The target is the phage gp6-like head-tail connector protein from Gammaproteobacteria.

Target sequence: MVTLEQVKFQCRIEHEDEDALLAGYMAAARDHIQQHIDRTIYELAVPEDDEYGVIDNASIDQATLLIVGHWYAHREAVSESSMIEVPMGAKALLQPYRRMGT

Starting minibinder sequence: SLSPEEYERYIAFQDLLAITLGEAFNELYEYYDENGLDFTLDLQDYVFERMYDAFEEAFENFETNEETEEFLNEKKEELVEEIKAQ

Here is the predicted structure of the unmutated complex.
Amino acid sequence: MVTLEQVKFQCRIEHEDEDALLAGYMAAARDHIQQHIDRTIYELAVPEDDEYGVIDNASIDQATLLIVGHWYAHREAVSESSMIEVPMGAKALLQPYRRMGT
Amino acid sequence: SLSPEEYERYIAFQDLLAITLGEAFNELYEYYDENGLDFTLDLQDYVFERMYDAFEEAFENFETNEETEEFLNEKKEELVEEIKAQ
Repeated sequence: MVTLEQVKFQCRIEHEDEDALLAGYMAAARDHIQQHIDRTIYELAVPEDDEYGVIDNASIDQATLLIVGHWYAHREAVSESSMIEVPMGAKALLQPYRRMGT
Repeated sequence: SLSPEEYERYIAFQDLLAITLGEAFNELYEYYDENGLDFTLDLQDYVFERMYDAFEEAFENFETNEETEEFLNEKKEELVEEIKAQ
């Protein structure tokens, strides 16, 4: 699972002033990933009644970091903040985990 | 399309890529931070592309996690050193 410390290290953030913003990005990235793969991500075990659940893993963690890093970088642009776009690398890492891709 | 067996191997090898990629990013973030440099999104994309190419080569040439892990680690070390030398 991705931690706030990992996100802050990737974004070169040494203060706590944006912790709430980053936590929001992390939660949104998780929701976005779950919608993209059409599966629920679990940290410990997939419930027996969720046939399509997936355990958190390295590919999902790395995709999360790429997405949050991308959104954080764009927050400083003069354009509207957009959490709709995700990096091509994140999509590539998620492709094998998409429910329709099996 | 991939057979079920090829799919399982693809997922296993991609997880090795994700681990190795994370290691590369951690090393480069630390290096750039220590030197007062910015580890830009363009450079991150370059690192991803290079490692993803290595992963695809591994999938075409290897059958085992052990072979792939060794290959990806070697490619990561080469890439990290290349970038540090710039």

Every structure and every effect on binding described here is a computed prediction, not a measurement.

Does editing the starting binder with L37Y+F48L compromise predicted binding? Yes, predicted binding is compromised. The edits add an aromatic ring in a loop and remove one from helix 2. Neither design sits on the target in a reliable way, so contacts cannot explain the loss. The starting design remains the parent, the best design so far and the one on which the next step builds.

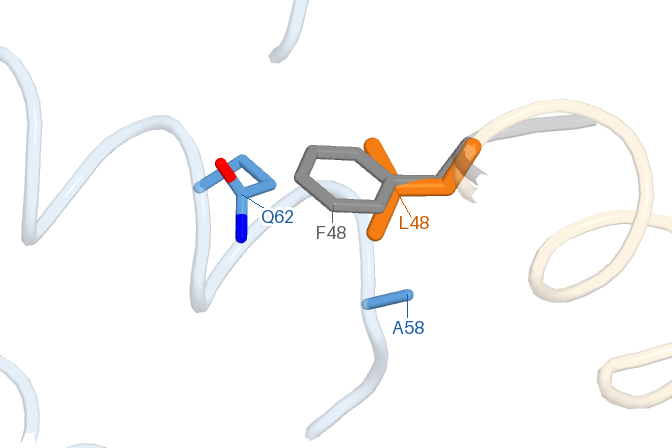
F48L near target A58 and Q62, with the old binder laid onto the new pose, the old side chain in gray, the new one in orange and target residues in blue. Throughout, dashed lines are the polar contacts of just the one model drawn; the text counts only contacts that most of the models share.

Would the Q14R+L41F variant be expected to bind more weakly than the parent, or more strongly? More weakly, by prediction. Helix 1 gains a positive charge and helix 2 a bulkier hydrophobic group, but the binder's placement stays too uncertain to suggest a cause. Both edits are dropped.

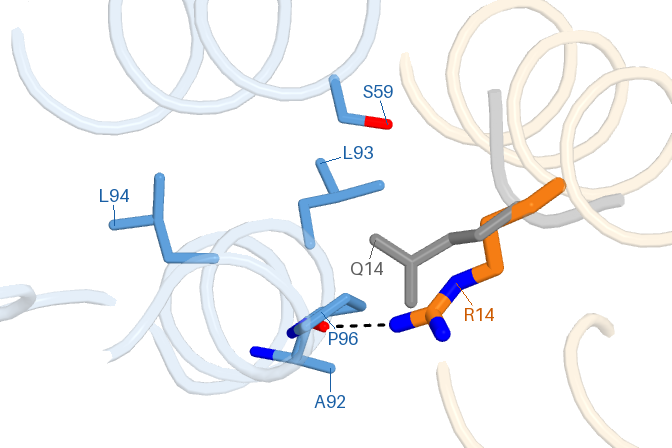
Q14R with target S59, L93 and P96.

Does modelled binding get worse or better with Y7H+G22D? Worse, most likely. Both edits lie in helix 1, where a tyrosine gives way to a smaller ring and a glycine to an acid. Again there is no dependable pose to interpret, and the parent stays.

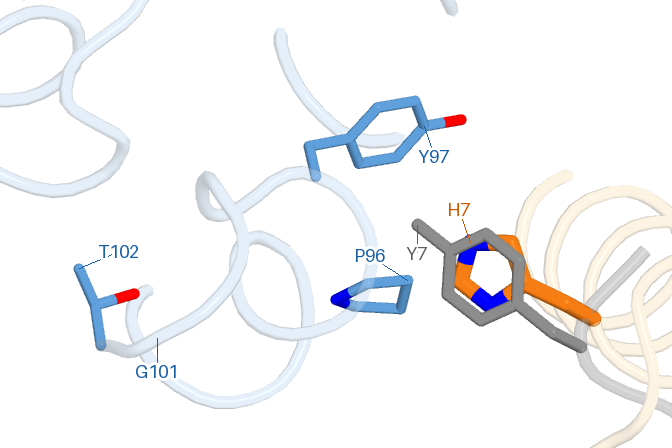
Y7H with target P96, Y97, G101 and T102.

Does E30A affect how the binder binds the target? It seems to: predicted binding improves greatly. The binder now takes up a well-defined pose, although A30, in helix 1, makes no consistent contact with the target. The gain may therefore come from removing a long, negatively charged side chain, but the contacts do not show why. E30A is carried forward.

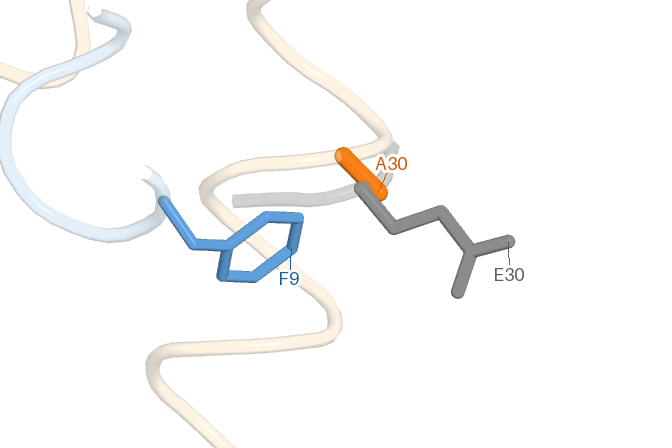
E30A with target F9.

Is D38Y predicted to enhance affinity, reduce it or leave it unchanged? It is predicted to reduce it sharply. In the parent, binder D38 reaches from a loop to form a salt bridge with target R12. Tyrosine has no negative charge to offer the arginine, and the variant loses its defined pose. That charge pair probably helps locate the binder, and D38 is retained.

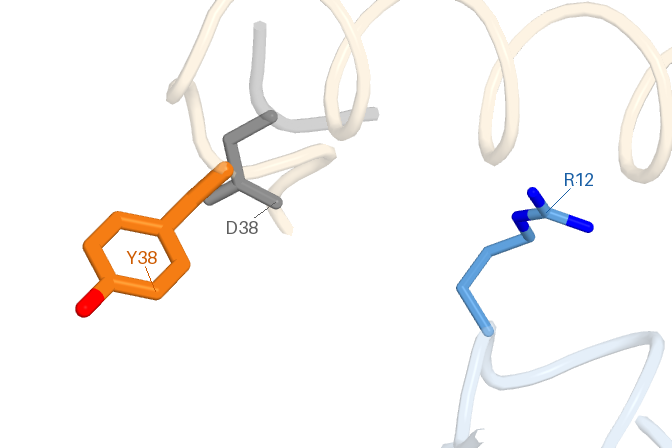
D38Y with target R12.

Is F25L+Y29I likely to harm modelled binding? No, the model finds it highly beneficial. In the parent's helix 1, F25 rests against target Q62 and L66, while Y29 lies against target F9 and Q10 and hydrogen-bonds to the side chain and backbone of Q10. Afterwards, L25 only grazes target Q10 and Q62, and I29 fits against target F9, Q10 and R12. The tyrosine's hydrogen bonds are gone, but binder Q44 gains one to target Q10. Smaller aliphatic groups may let the helices settle better here, though neither edit can be credited alone. Both enter the parent.

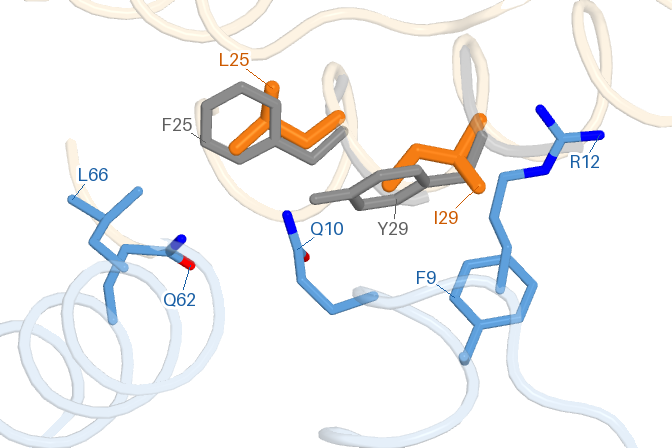
Y29I and F25L with target F9, Q10, R12, Q62 and L66.

Would Q14S+L17V give weaker or stronger predicted binding than the parent? Much weaker, the model suggests. Binder Q14, in helix 1, hydrogen-bonds to target S59 and the backbone of L93, and leans on target L93 and P96. Binder L17 brushes the same L93. With both side chains shortened, no reliable pose remains. Serine may be too short to bridge those partners, and valine is less suited to a helix than leucine. Neither is kept.

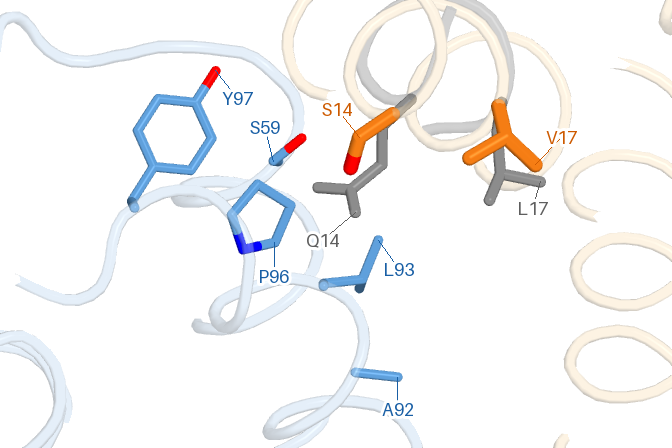
Q14S and L17V with target S59, L93 and P96.

Does computed binding get worse or better with Q14N+N65D? Better, most likely. Binder N14 keeps the hydrogen bonds to target S59 and the L93 backbone, stays against target P96, and adds a backbone hydrogen bond with S59. The surrounding packing shifts: binder L17 and A18 settle on target L93 and S59 respectively, while binder I11, L21 and F48 lose their respective contacts with target P96, Q62 and L66. Position 65, in helix 3, has no lasting contact before or after. The shorter amide at 14 is thus the likelier cause, though it is not tested alone. Both edits are carried forward.

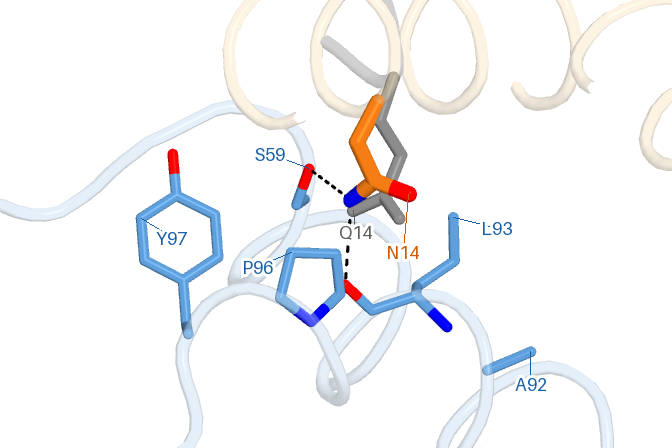
Q14N with target S59, L93 and P96.

Does F13Y+Q44E affect predicted binding? It doesn't appear to. Binder position 13, in helix 1, makes no regular contact with either ring. In helix 2, E44 does what Q44 does, hydrogen-bonding to target Q10 and lying against target L66, plausibly because the two have similar shapes and both can accept a hydrogen bond. The parent is unchanged.

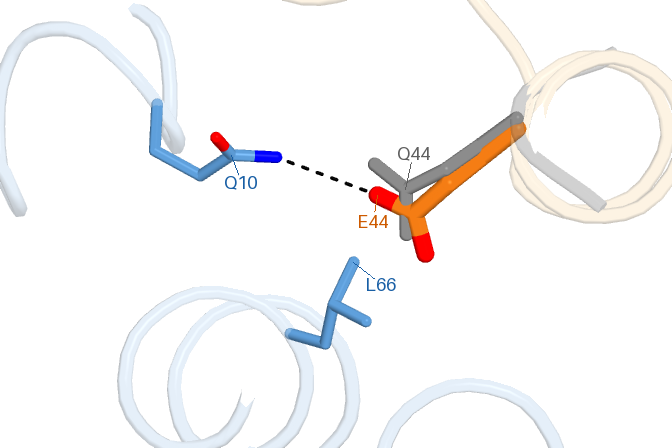
Q44E with target Q10 and L66.

How should V80I be classed in the model: affinity-enhancing, affinity-reducing or affinity-neutral? Affinity-neutral, as computed. This helix 3 position does not steadily engage the target as valine or isoleucine, so the extra carbon presumably adds nothing to the interface. The edit is not taken up.

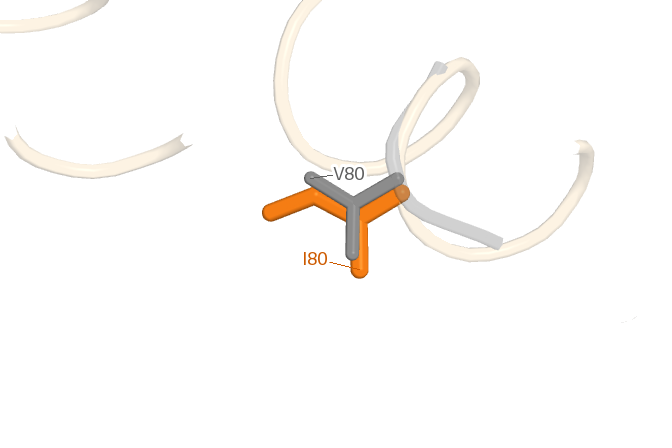
V80I, with no target residue close enough to be drawn.

Is N14Y+L25W likely to be harmful to predicted binding? Yes, likely very harmful. Large rings replace binder N14, with its hydrogen bonds to target S59 and L93, and binder L25, which lightly touches target Q62 and L66. The binder can no longer be placed with confidence. Crowding at either helix 1 site could be responsible, and both edits are discarded.

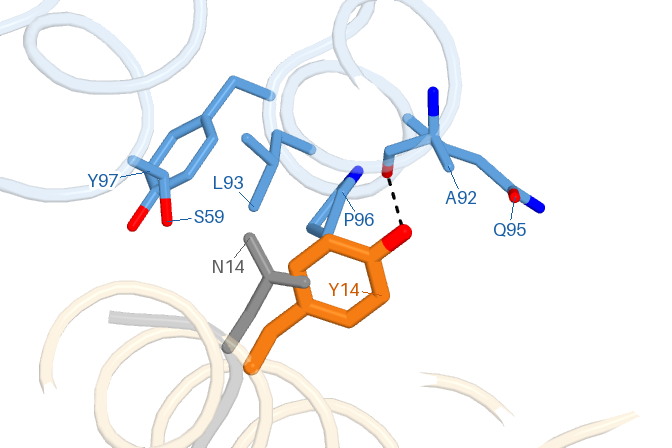
N14Y with target S59, L93, P96 and Y97.

Would the N14S+E56L variant be predicted to bind more weakly than the parent, or more strongly? More weakly, according to the model. Binder S14 still meets target P96 but loses the hydrogen bonds to target S59 and L93. Position 56, in helix 2, has no persistent contact in either form. The loss probably reflects serine's short reach, and the parent stands.

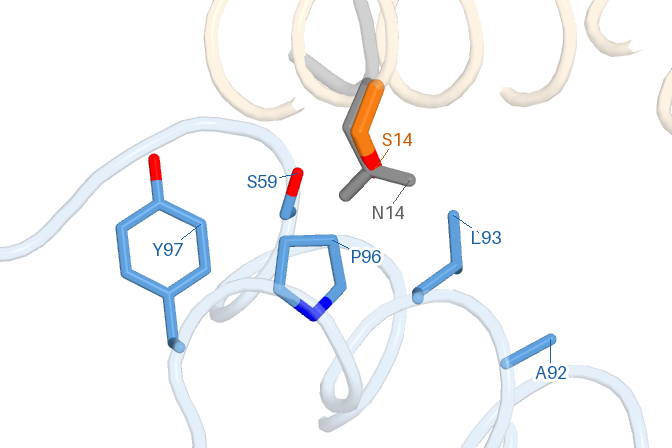
N14S with target S59, L93 and P96.

With N14E+D33N, does modelled binding get worse or better? Far worse, most likely. In helix 1, the small neutral amide at 14 becomes a longer acid, and D33, which skims target R12, loses its charge. No trustworthy pose survives. A charged glutamate cannot donate a hydrogen bond to the backbone of target L93, which may explain the result, though reduced attraction to R12 could contribute. Both edits are dropped.

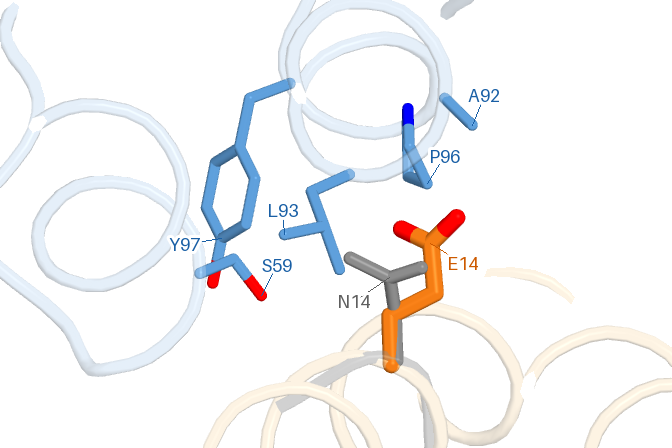
N14E with target S59, L93 and P96, the variant laid onto the parent's pose.

Does N26D+F48Q change how the binder holds the target? It seems to: predicted binding weakens greatly. Binder position 26, in helix 1, rests on target F9 as either residue. In helix 2, F48 covers target G89 and A92, whereas Q48 touches G89 and hydrogen-bonds to its backbone but loses A92. Such small residues leave a shallow surface that probably suits a flat hydrophobic ring better than an amide. The new charge beside target F9 may also cost something, and neither edit is kept.

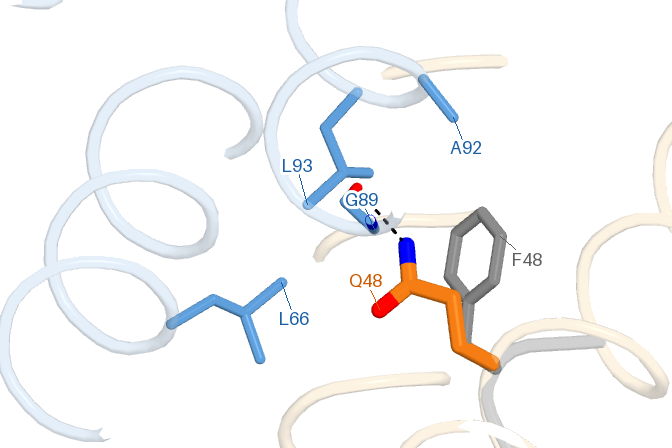
F48Q with target L66, G89, A92 and L93.

Is A30G computed to be affinity-enhancing, affinity-reducing or affinity-neutral? The prediction is neutral. Alanine and glycine both make only glancing contact with target F9. This supports the idea that the earlier gain at binder position 30 comes from losing glutamate, with the alanine methyl group adding little. The parent keeps A30.

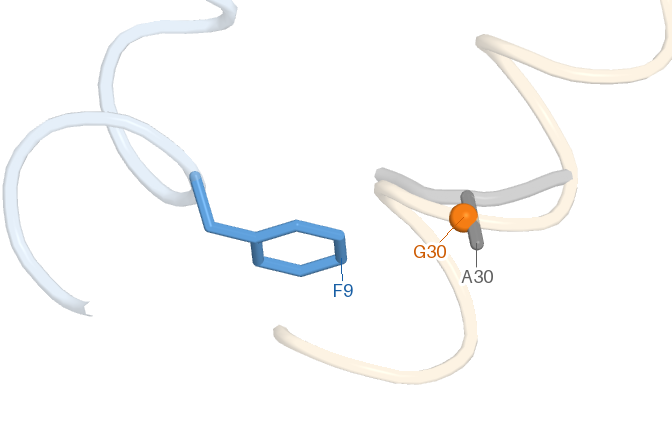
A30G with target F9.

Is L17I+F48D expected to harm binding? Yes, the predicted harm is severe. In the parent, L17 lies against target L93, and F48 against target G89 and A92. The variant has no settled pose. A short acid is probably a poor match for that nonpolar patch, though isoleucine's different branching may also disturb the fit at 17. Both edits are set aside.

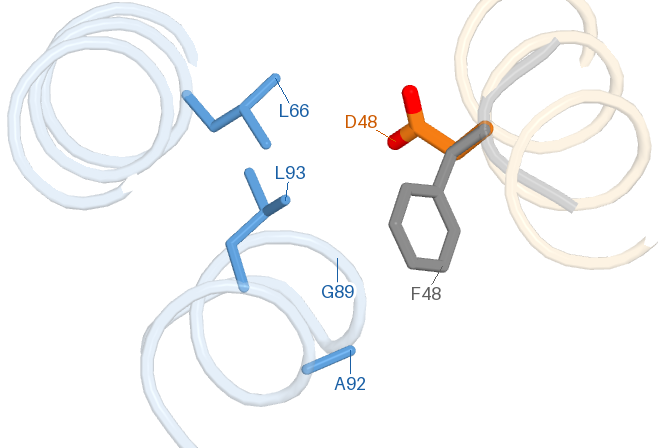
F48D with target L66, G89, A92 and L93, the variant laid onto the parent's pose.

Would Y7S+Y52I make modelled binding weaker or stronger? Much weaker, by prediction. Binder Y7, early in helix 1, lies against target P96 and hydrogen-bonds to its backbone, while S7 holds no stable contact. Position 52, in helix 2, just reaches target A92 with either residue. Aromatic rings often pair well with proline, so losing Y7 is the more plausible cause. The parent stays.

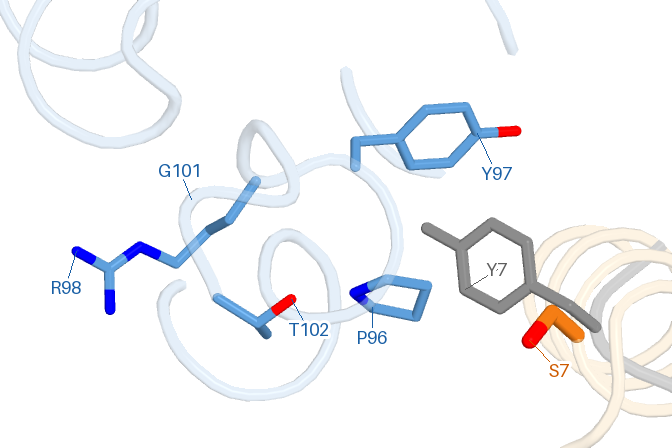
Y7S with target P96, Y97 and R98.

Does predicted binding get worse or better with Y7I+D15E? Worse, most likely. Binder I7 loses the tyrosine's hold on target P96, suggesting that hydrophobicity alone is not enough there. Further along helix 1, D15 hydrogen-bonds to target S59 and Y97, while the longer E15 keeps only the bond to Y97. Either loss could matter, and neither edit is adopted.

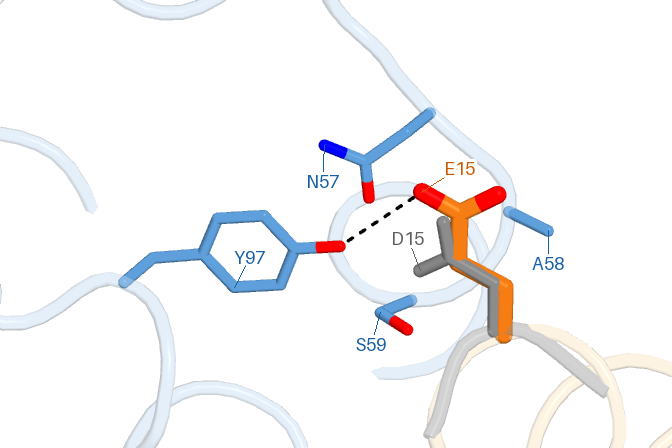
D15E with target N57, A58, S59 and Y97.

The best design overall is the starting binder with Q14N+F25L+Y29I+E30A+N65D. It is predicted to bind far better than the start, with a confidently modelled interface.

Its sequence: SLSPEEYERYIAFNDLLAITLGEALNELIAYYDENGLDFTLDLQDYVFERMYDAFEEAFENFETDEETEEFLNEKKEELVEEIKAQ

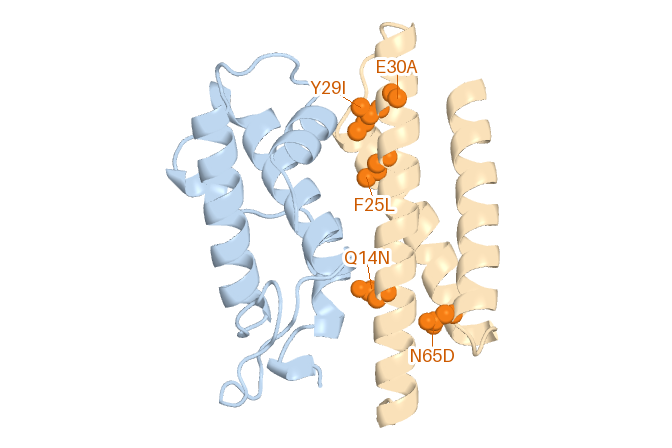
The whole final complex, with the target in pale blue, the binder in pale orange and the side chains that differ from the start as orange spheres.

For this target, the predictions favor a binder whose first helix carries most of the interface. At its centre they favor short polar side chains with just enough reach: N14 to bridge target S59 and the L93 backbone, and D15 to link target S59 and Y97. Packing surrounds this pair, with binder Y7 and Y10 on target P96, I11 on target Y97, L17 on target L93, and A18 and I19 on target A58. Further along, they favor aliphatic residues at binder positions 25 and 29, tested together, and a small residue at 30.

Beyond that helix, the predictions favor an acid at binder position 38, which can pair with target R12, either glutamine or glutamate at 44 for target Q10, and phenylalanine at 48 over target G89 and A92.

The clearest things to avoid are glutamate at 30 and tyrosine at 38, each isolated by a single edit. Paired edits also argue, less directly, against serine, bulky or charged residues at 14, against replacing the tyrosine at 7, and against smaller or polar side chains at 48.